Q: An arginine sits beside a cluster of histidines at this site on 5-hydroxyisourate hydrolase. What does such a surface want from a nanobody?

Target: MGRLTTHVLDTAAGTPGKGMSVTLHKIVDNRRETLKTVVTNHDGRCDQPLLEGADFAVGVYELEFAAGDYFRAQGTQLPEPAFLDVVPLRFGIADVNAHYHVPLLVSPWSYSTYRGS

Starting nanobody: QVQLVESGGGLVQAGGSLRLSCAASGFTDSILRMAWFRRAPGKEREFVAAIFVSSGSTYYADSVKGRFTISRDHAKNTVSLQMNSLRPEDTAVYYCAALAPDEDSDEPGDLAFYWGQGTRVTVSA

Co-folded model of the target and the binder:
């Protein structure tokens, strides 16, 4: 049974990214339709999959990570505007039977993602 | 079982040099990033330097840039930190860290940070 998950890793601190706001959108006709906003737990994960069951469907999606707010809450001095503030990851789900794990590796100066599955 | 073992710490006079090494073993998959962090007495652990294994790209904290060099020995699966022009404020326990696949996670392709036990560096005035 397919599902969408993420994991935030703070590469500047070497810790999970606890307390980062993550917003999930579905892209419909080139517009963002917001589905939910969650906050990462102590492990830098979401307590529930971002999509599962009937909601897990073929489509184009986008995750928005509030990295700037996260680093400011940690006490990090950021320029204005921050080099990385809201980090968007747009991706497609094509296989309803697959687990899509889409983590974020992030610091104030760089980010990367990959599909874990 | 995964292990990171630091070596090369010691006592050195200000202006001197030290070279730290970190040997990684037991990792079944490729390590993505190796890094050095340090913790001075009474302070929080702070980032020092990192190297991304596949690209060789390096990053340094501003406080050490131009004085410290991180490097990787491709053949020996080790990472080193060459520390030049040492200052008393560089006194700390230095930790090796790796970003690598999390063998205990049920999320596919998940990553975790792995930590060594640290090596002490003391820089006398």
């Amino acid at each position: 049974m397919g599902r969408l998950t993420t994991h935030v890793l703070d590469t500047a601190a070497g810790t999970p990214g606890k307390g980062m706001s993550v917003t999930l959108h579905k892209i419909v006709d080139n517009r963002r339709e917001t589905l939910k906003t969650v906050v990462t737990n102590h492990d830098g994960r979401c307590d529930q999959p971002l999509l599962e069951g009937a909601d897990f469907a073929v489509g184009v999606y986008e995750l928005e990570f509030a990295a700037g707010d996260y680093f400011r809450a940690q006490g990090t001095q950021l320029p204005e505007p921050a080099f990385l503030d809201v980090v968007p990851l747009r991706f497609g789900i094509a296989d309803v039977n697959a687990h899509y794990h889409v983590p974020l590796l992030v610091s104030p100066w760089s980010y990367s993602t990959y599909r874990g599955s | 079982q995964v292990q990171l073992v630091e070596s090369g710490g010691g006592l050195v006079q200000a202006g001197g040099s030290l070279r730290l090494s970190c040997a990684a073993s037991g990792f079944t998959d490729s390590i993505l990033r190796m890094a050095w962090f340090r913790r001075a007495p009474g302070k929080e652990r702070e980032f020092v330097a990192a190297i991304f294994v596949s690209s060789g790209s390096t990053y340094y904290a501003d406080s050490v840039k131009g004085r410290f060099t991180i490097s990787r020995d491709h053949a020996k699966n080790t990472v080193s930190l060459q520390m030049n022009s040492l200052r008393p404020e560089d006194t700390a326990v230095y930790y090796c860290a790796a970003l690598a696949p999390d063998e205990d996670s049920d999320e596919p392709g998940d990553l975790a940070f792995y930590w060594g036990q640290g090596t002490r560096v003391t820089v006398s005035a």

A: Every structure and binding effect here is a model's prediction, with no experiment behind it. Each design is compared with the parent sequence, the best one so far. Numbering runs sequentially along each chain, not by an antibody scheme.

Q: What does E107->R/G109->A do in the binder's CDR3?

A: It is computed to be strongly unfavorable. E107 hydrogen-bonds to target T5 and H99, while arginine loses those bonds and brings positive charge near target R3 and R45. Binder A109 keeps the backbone hydrogen bond to target Y114. Repulsion is a plausible cause, though the two substitutions are not separated.

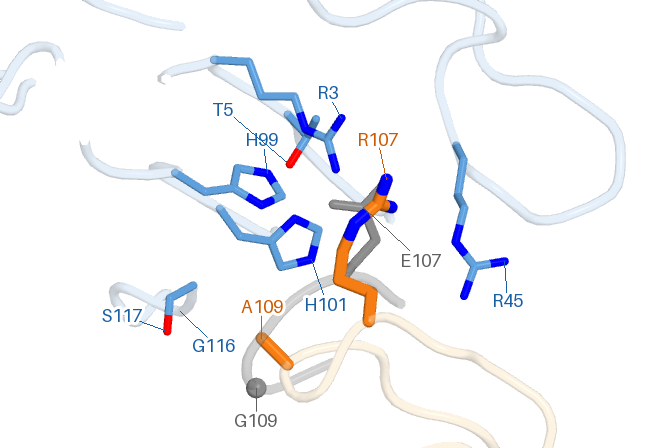
E107->R/G109->A near target R3, T5, R45 and H99, with old side chains gray, new ones orange and target residues blue. The close-ups each come from a single predicted structure, whose polar contacts are dashed; the text counts only contacts that most of the models share.

Q: And F113->V, further along CDR3?

A: This too is computed to be strongly unfavorable. The phenyl ring lies against target L9, D10, T11, G14 and T15, whereas valine only grazes G14. It is probably too short to cover that stretch.

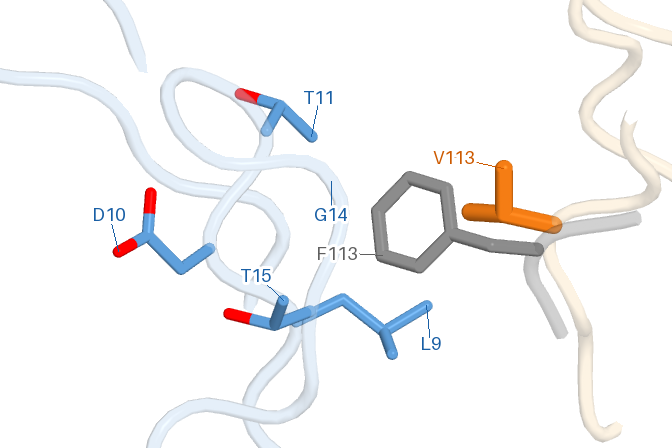
F113->V beside target L9, D10, T11, G14 and T15.

Q: How does D110->T in CDR3 fare?

A: The computed effect is unfavorable. D110 hydrogen-bonds to target H7 and H101 and forms a salt bridge with target R45. Threonine hydrogen-bonds to that arginine but loses both histidines, which may account for the cost.

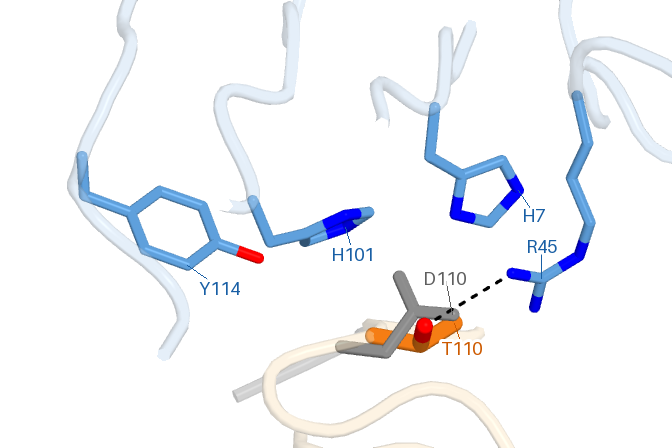
D110->T among target H7, R45 and H101.

Q: What about S105->L/D110->E, both in CDR3?

A: Together they are computed to be strongly unfavorable. Binder position 105 hardly reaches target R45 either way, and E110 retains the histidine bonds and salt bridge. However, binder D102 loses its salt bridge to target R45, and binder E107 leaves target T5. The longer acid may shift the loop, though leucine could contribute.

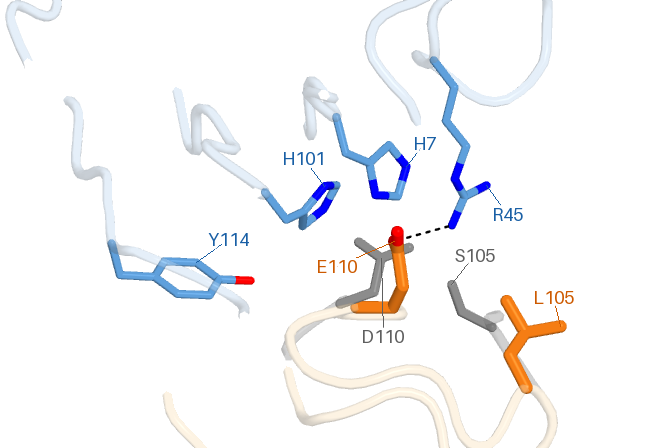
S105->L/D110->E with target H7, R45 and H101.

Q: What happens with F113->R?

A: It is computed to be strongly unfavorable. No reliable bound arrangement emerges, so arginine's contacts are unknown. A flexible, charged side chain presumably suits the patch around target L9 and G14 less well than a flat, nonpolar ring.

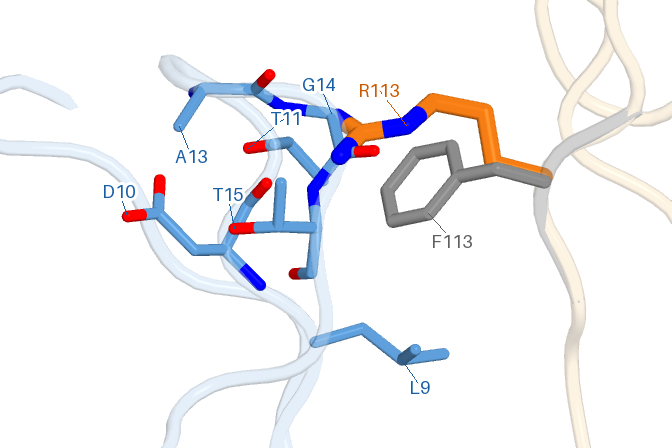
F113->R laid onto the parent sequence's pose, near target L9, T11 and G14.

Q: How about R33->Q/Y59->W, in CDR1 and CDR2?

A: The pair is computed to be about neutral. Glutamine gives up arginine's hydrogen bond to the backbone of target T11 and barely reaches that residue. At binder position 59, tryptophan rests against target W109 just as tyrosine does. The parent sequence stays unchanged.

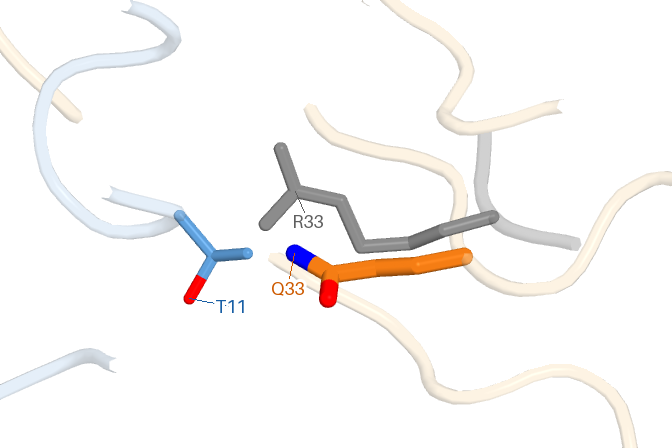
R33->Q beside target T11.

Q: What does E107->K do?

A: Lysine is computed to be unfavorable. It touches target T5, H99 and H101, but lacks glutamate's hydrogen bonds and sits near the like charge of target R45. Together with the arginine design, this suggests that positive charge is poorly suited here.

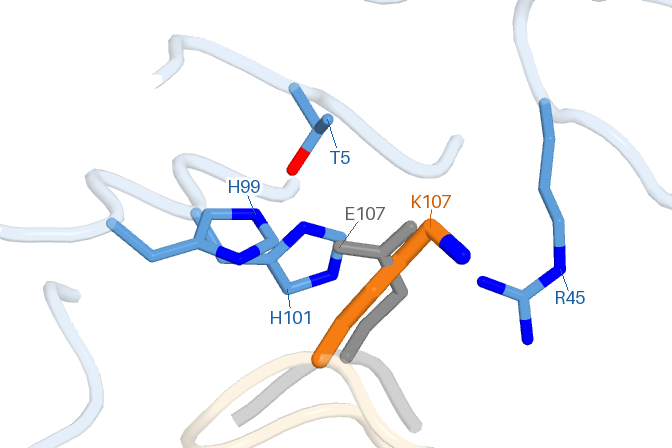
E107->K among target T5, R45, H99 and H101.

Q: And R33->G?

A: The computed result is roughly neutral, and glycine is not kept. It makes no stable contact with the target, so arginine's packing and hydrogen bond at target T11 appear dispensable.

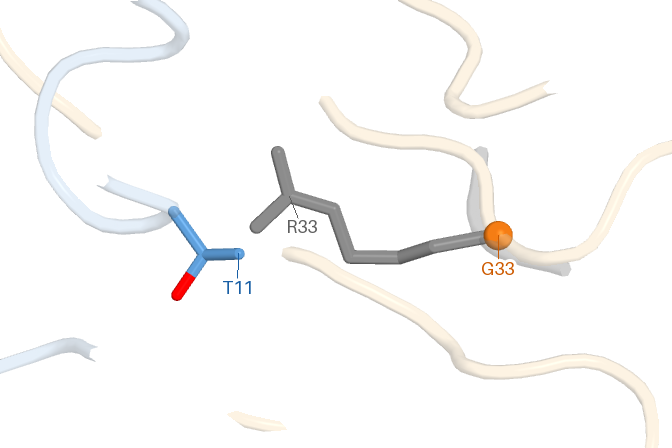
R33->G next to target T11.

Q: What comes of R33->H/F52->W, in CDR1 and CDR2?

A: This design is computed to be strongly favorable and becomes the parent sequence. H33 only brushes target T11, without arginine's hydrogen bond. F52 has no stable target contact, but W52 reaches target L105, and binder F47 gains contact with target W109. The larger ring plausibly buries more nonpolar surface, although neither substitution appears alone to settle the credit.

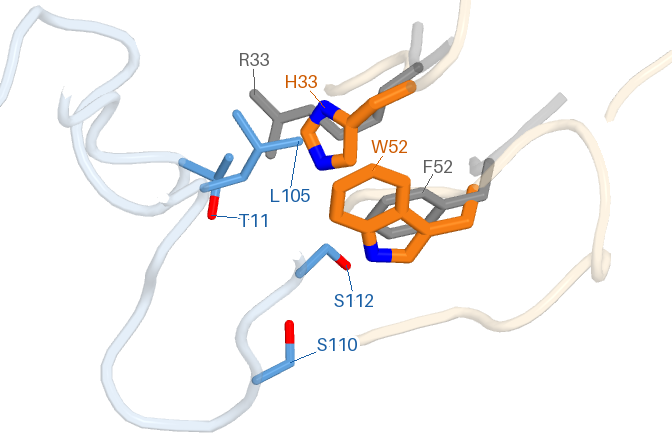
R33->H/F52->W with target T11, L105, S110 and S112.

Q: How does P108->L/F113->Y in CDR3 compare?

A: It is computed to be strongly unfavorable. P108 lies against target H99, H101, G116 and S117; leucine retains only S117, adding a backbone hydrogen bond there. Y113 keeps target T11 and G14 but loses L9, D10 and T15. Either loss of packing could be responsible.

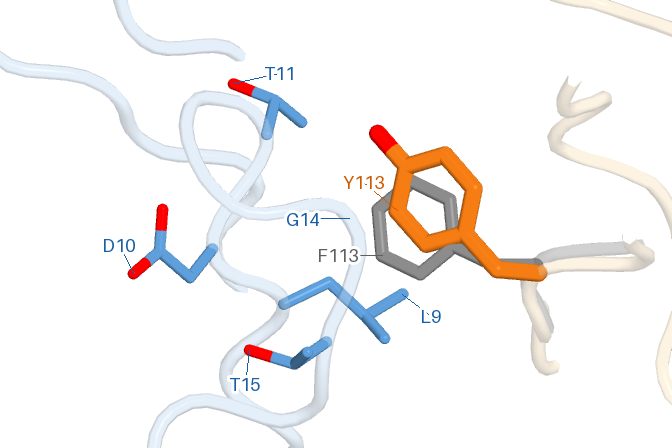
F113->Y beside target L9, D10, T11, G14 and T15.

Q: And F113->L?

A: Leucine is also computed to be strongly unfavorable. Of the ring's contacts, only target G14 and T15 remain. Hydrophobicity alone seems insufficient, and the ring's shape and reach probably matter.

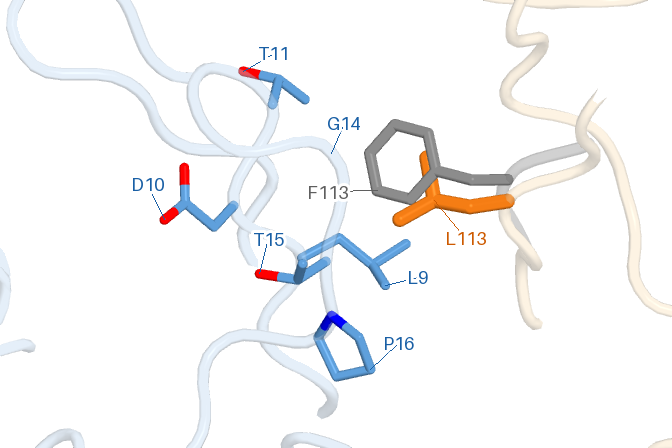
F113->L near target L9, T11, G14 and T15.

Q: What does S54->L do in CDR2?

A: Its computed effect is about neutral, so it is not carried forward. Neither serine nor leucine makes lasting contact with the target, which likely explains the indifference.

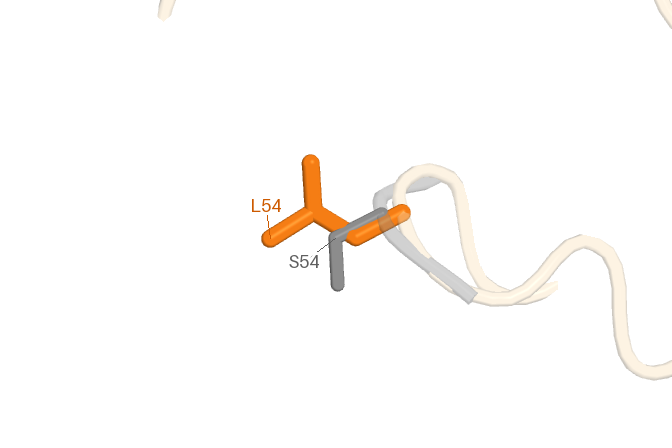
S54->L, with no target residue close enough to draw.

Q: What about L111->P in CDR3?

A: Proline is computed to be favorable and joins the parent sequence. Leucine touches target L105 and Y114, while proline sits against the nonpolar trio L9, P103 and L105. Binder L32 now meets target Y114, and binder H33 and W52 gain packing against target T11 and S112, respectively. The compact ring, which also restricts the backbone, may help the neighboring loops settle.

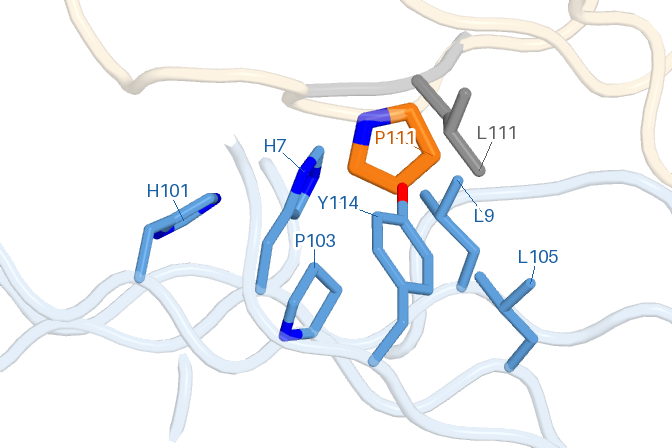
L111->P among target L9, P103, L105 and Y114.

Q: How does L99->I/D110->S in CDR3 turn out?

A: The design is computed to be about neutral and is not adopted. I99 keeps target L105 and adds L9. Serine loses the salt bridge but hydrogen-bonds to target H7, R45 and H101. Unlike threonine, it holds both histidines, so those bonds may matter more than charge, although isoleucine could be offsetting a loss.

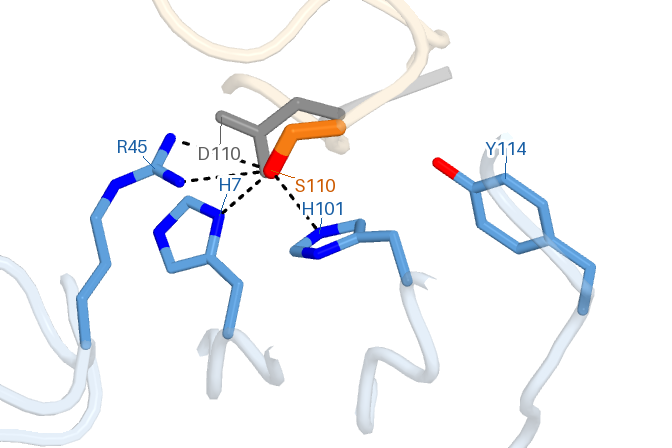
D110->S among target H7, R45 and H101.

Q: What happens with W52->T/P111->V?

A: That combination is computed to be strongly unfavorable. In the parent sequence, W52 contacts target L105 and S112 and hydrogen-bonds to target S110; threonine does none of this. Valine keeps only target L9 of proline's three partners. Both withdraw from target L105, a likely cost that cannot be assigned to either alone.

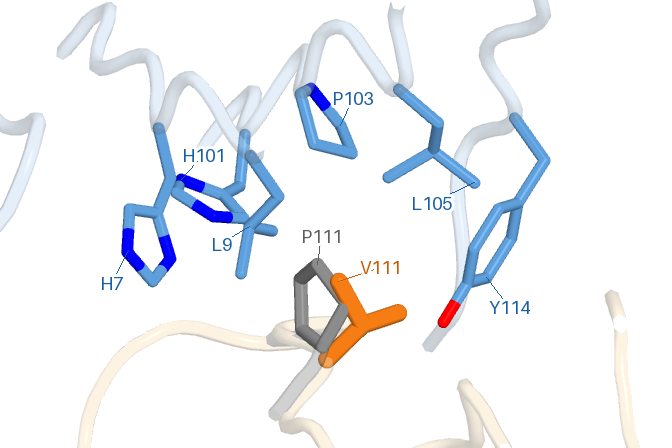
P111->V near target L9, P103 and L105.

Q: And Y59->I in CDR2?

A: It is computed to be unfavorable. Isoleucine still touches target W109, but binder H33 and W52 lose their packing against target T11 and S112. The direct contact does not explain the result, though the earlier tolerance of tryptophan hints that an aromatic ring suits this position.

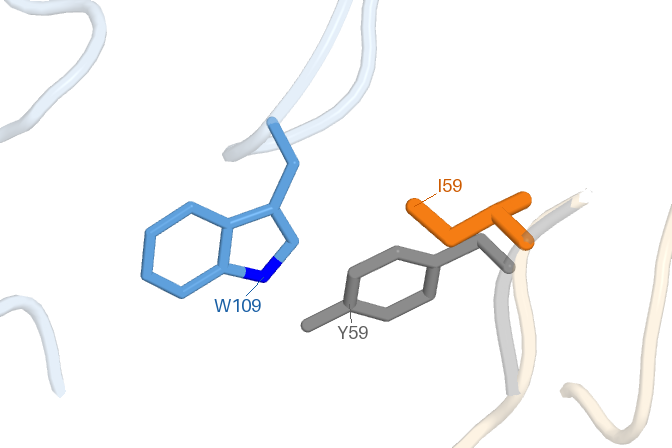
Y59->I beside target W109.

Q: What does E107->D do?

A: Aspartate is computed to be about neutral, and glutamate stays. The shorter acid trades hydrogen bonds to target T5 and H99 for a salt bridge with target R45, while touching H99 and H101. Charge seems more important here than length.

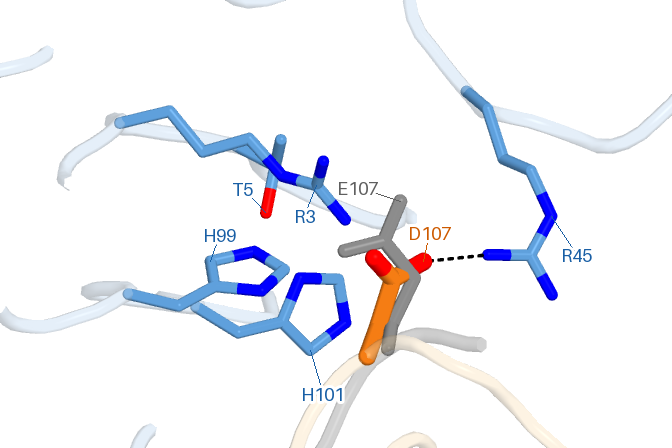
E107->D among target T5, R45, H99 and H101.

Q: Which design is best overall?

A: The one carrying R33->H/F52->W/L111->P. It is computed to be strongly favorable relative to the start, with a confidently predicted interface.

Final nanobody: QVQLVESGGGLVQAGGSLRLSCAASGFTDSILHMAWFRRAPGKEREFVAAIWVSSGSTYYADSVKGRFTISRDHAKNTVSLQMNSLRPEDTAVYYCAALAPDEDSDEPGDPAFYWGQGTRVTVSA

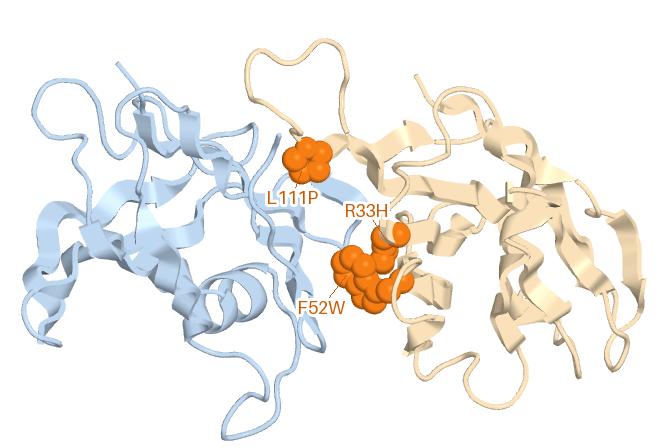
The whole final complex, with the target pale blue, the binder pale orange and the side chains of R33->H/F52->W/L111->P as orange spheres.

Q: So what does this target want from a binder?

A: The predictions favor a CDR3 that combines closely fitted nonpolar rings with polar partners for the target's histidines and R45. Binder F113 covers target L9, T11, G14 and T15, and every design replacing it fares much worse. Binder position 107 prefers an acid, and position 110 a short side chain that hydrogen-bonds to both target H7 and H101.

Around target L105, the favored design has proline at binder position 111 and tryptophan at 52, the latter arriving together with H33. An aromatic residue at binder position 59 faces target W109, while binder positions 33 and 54 appear tolerant. The predictions argue against positive charge at binder position 107, threonine at 110, isoleucine at 59, and any design that gives up ring packing at 52, 111 or 113.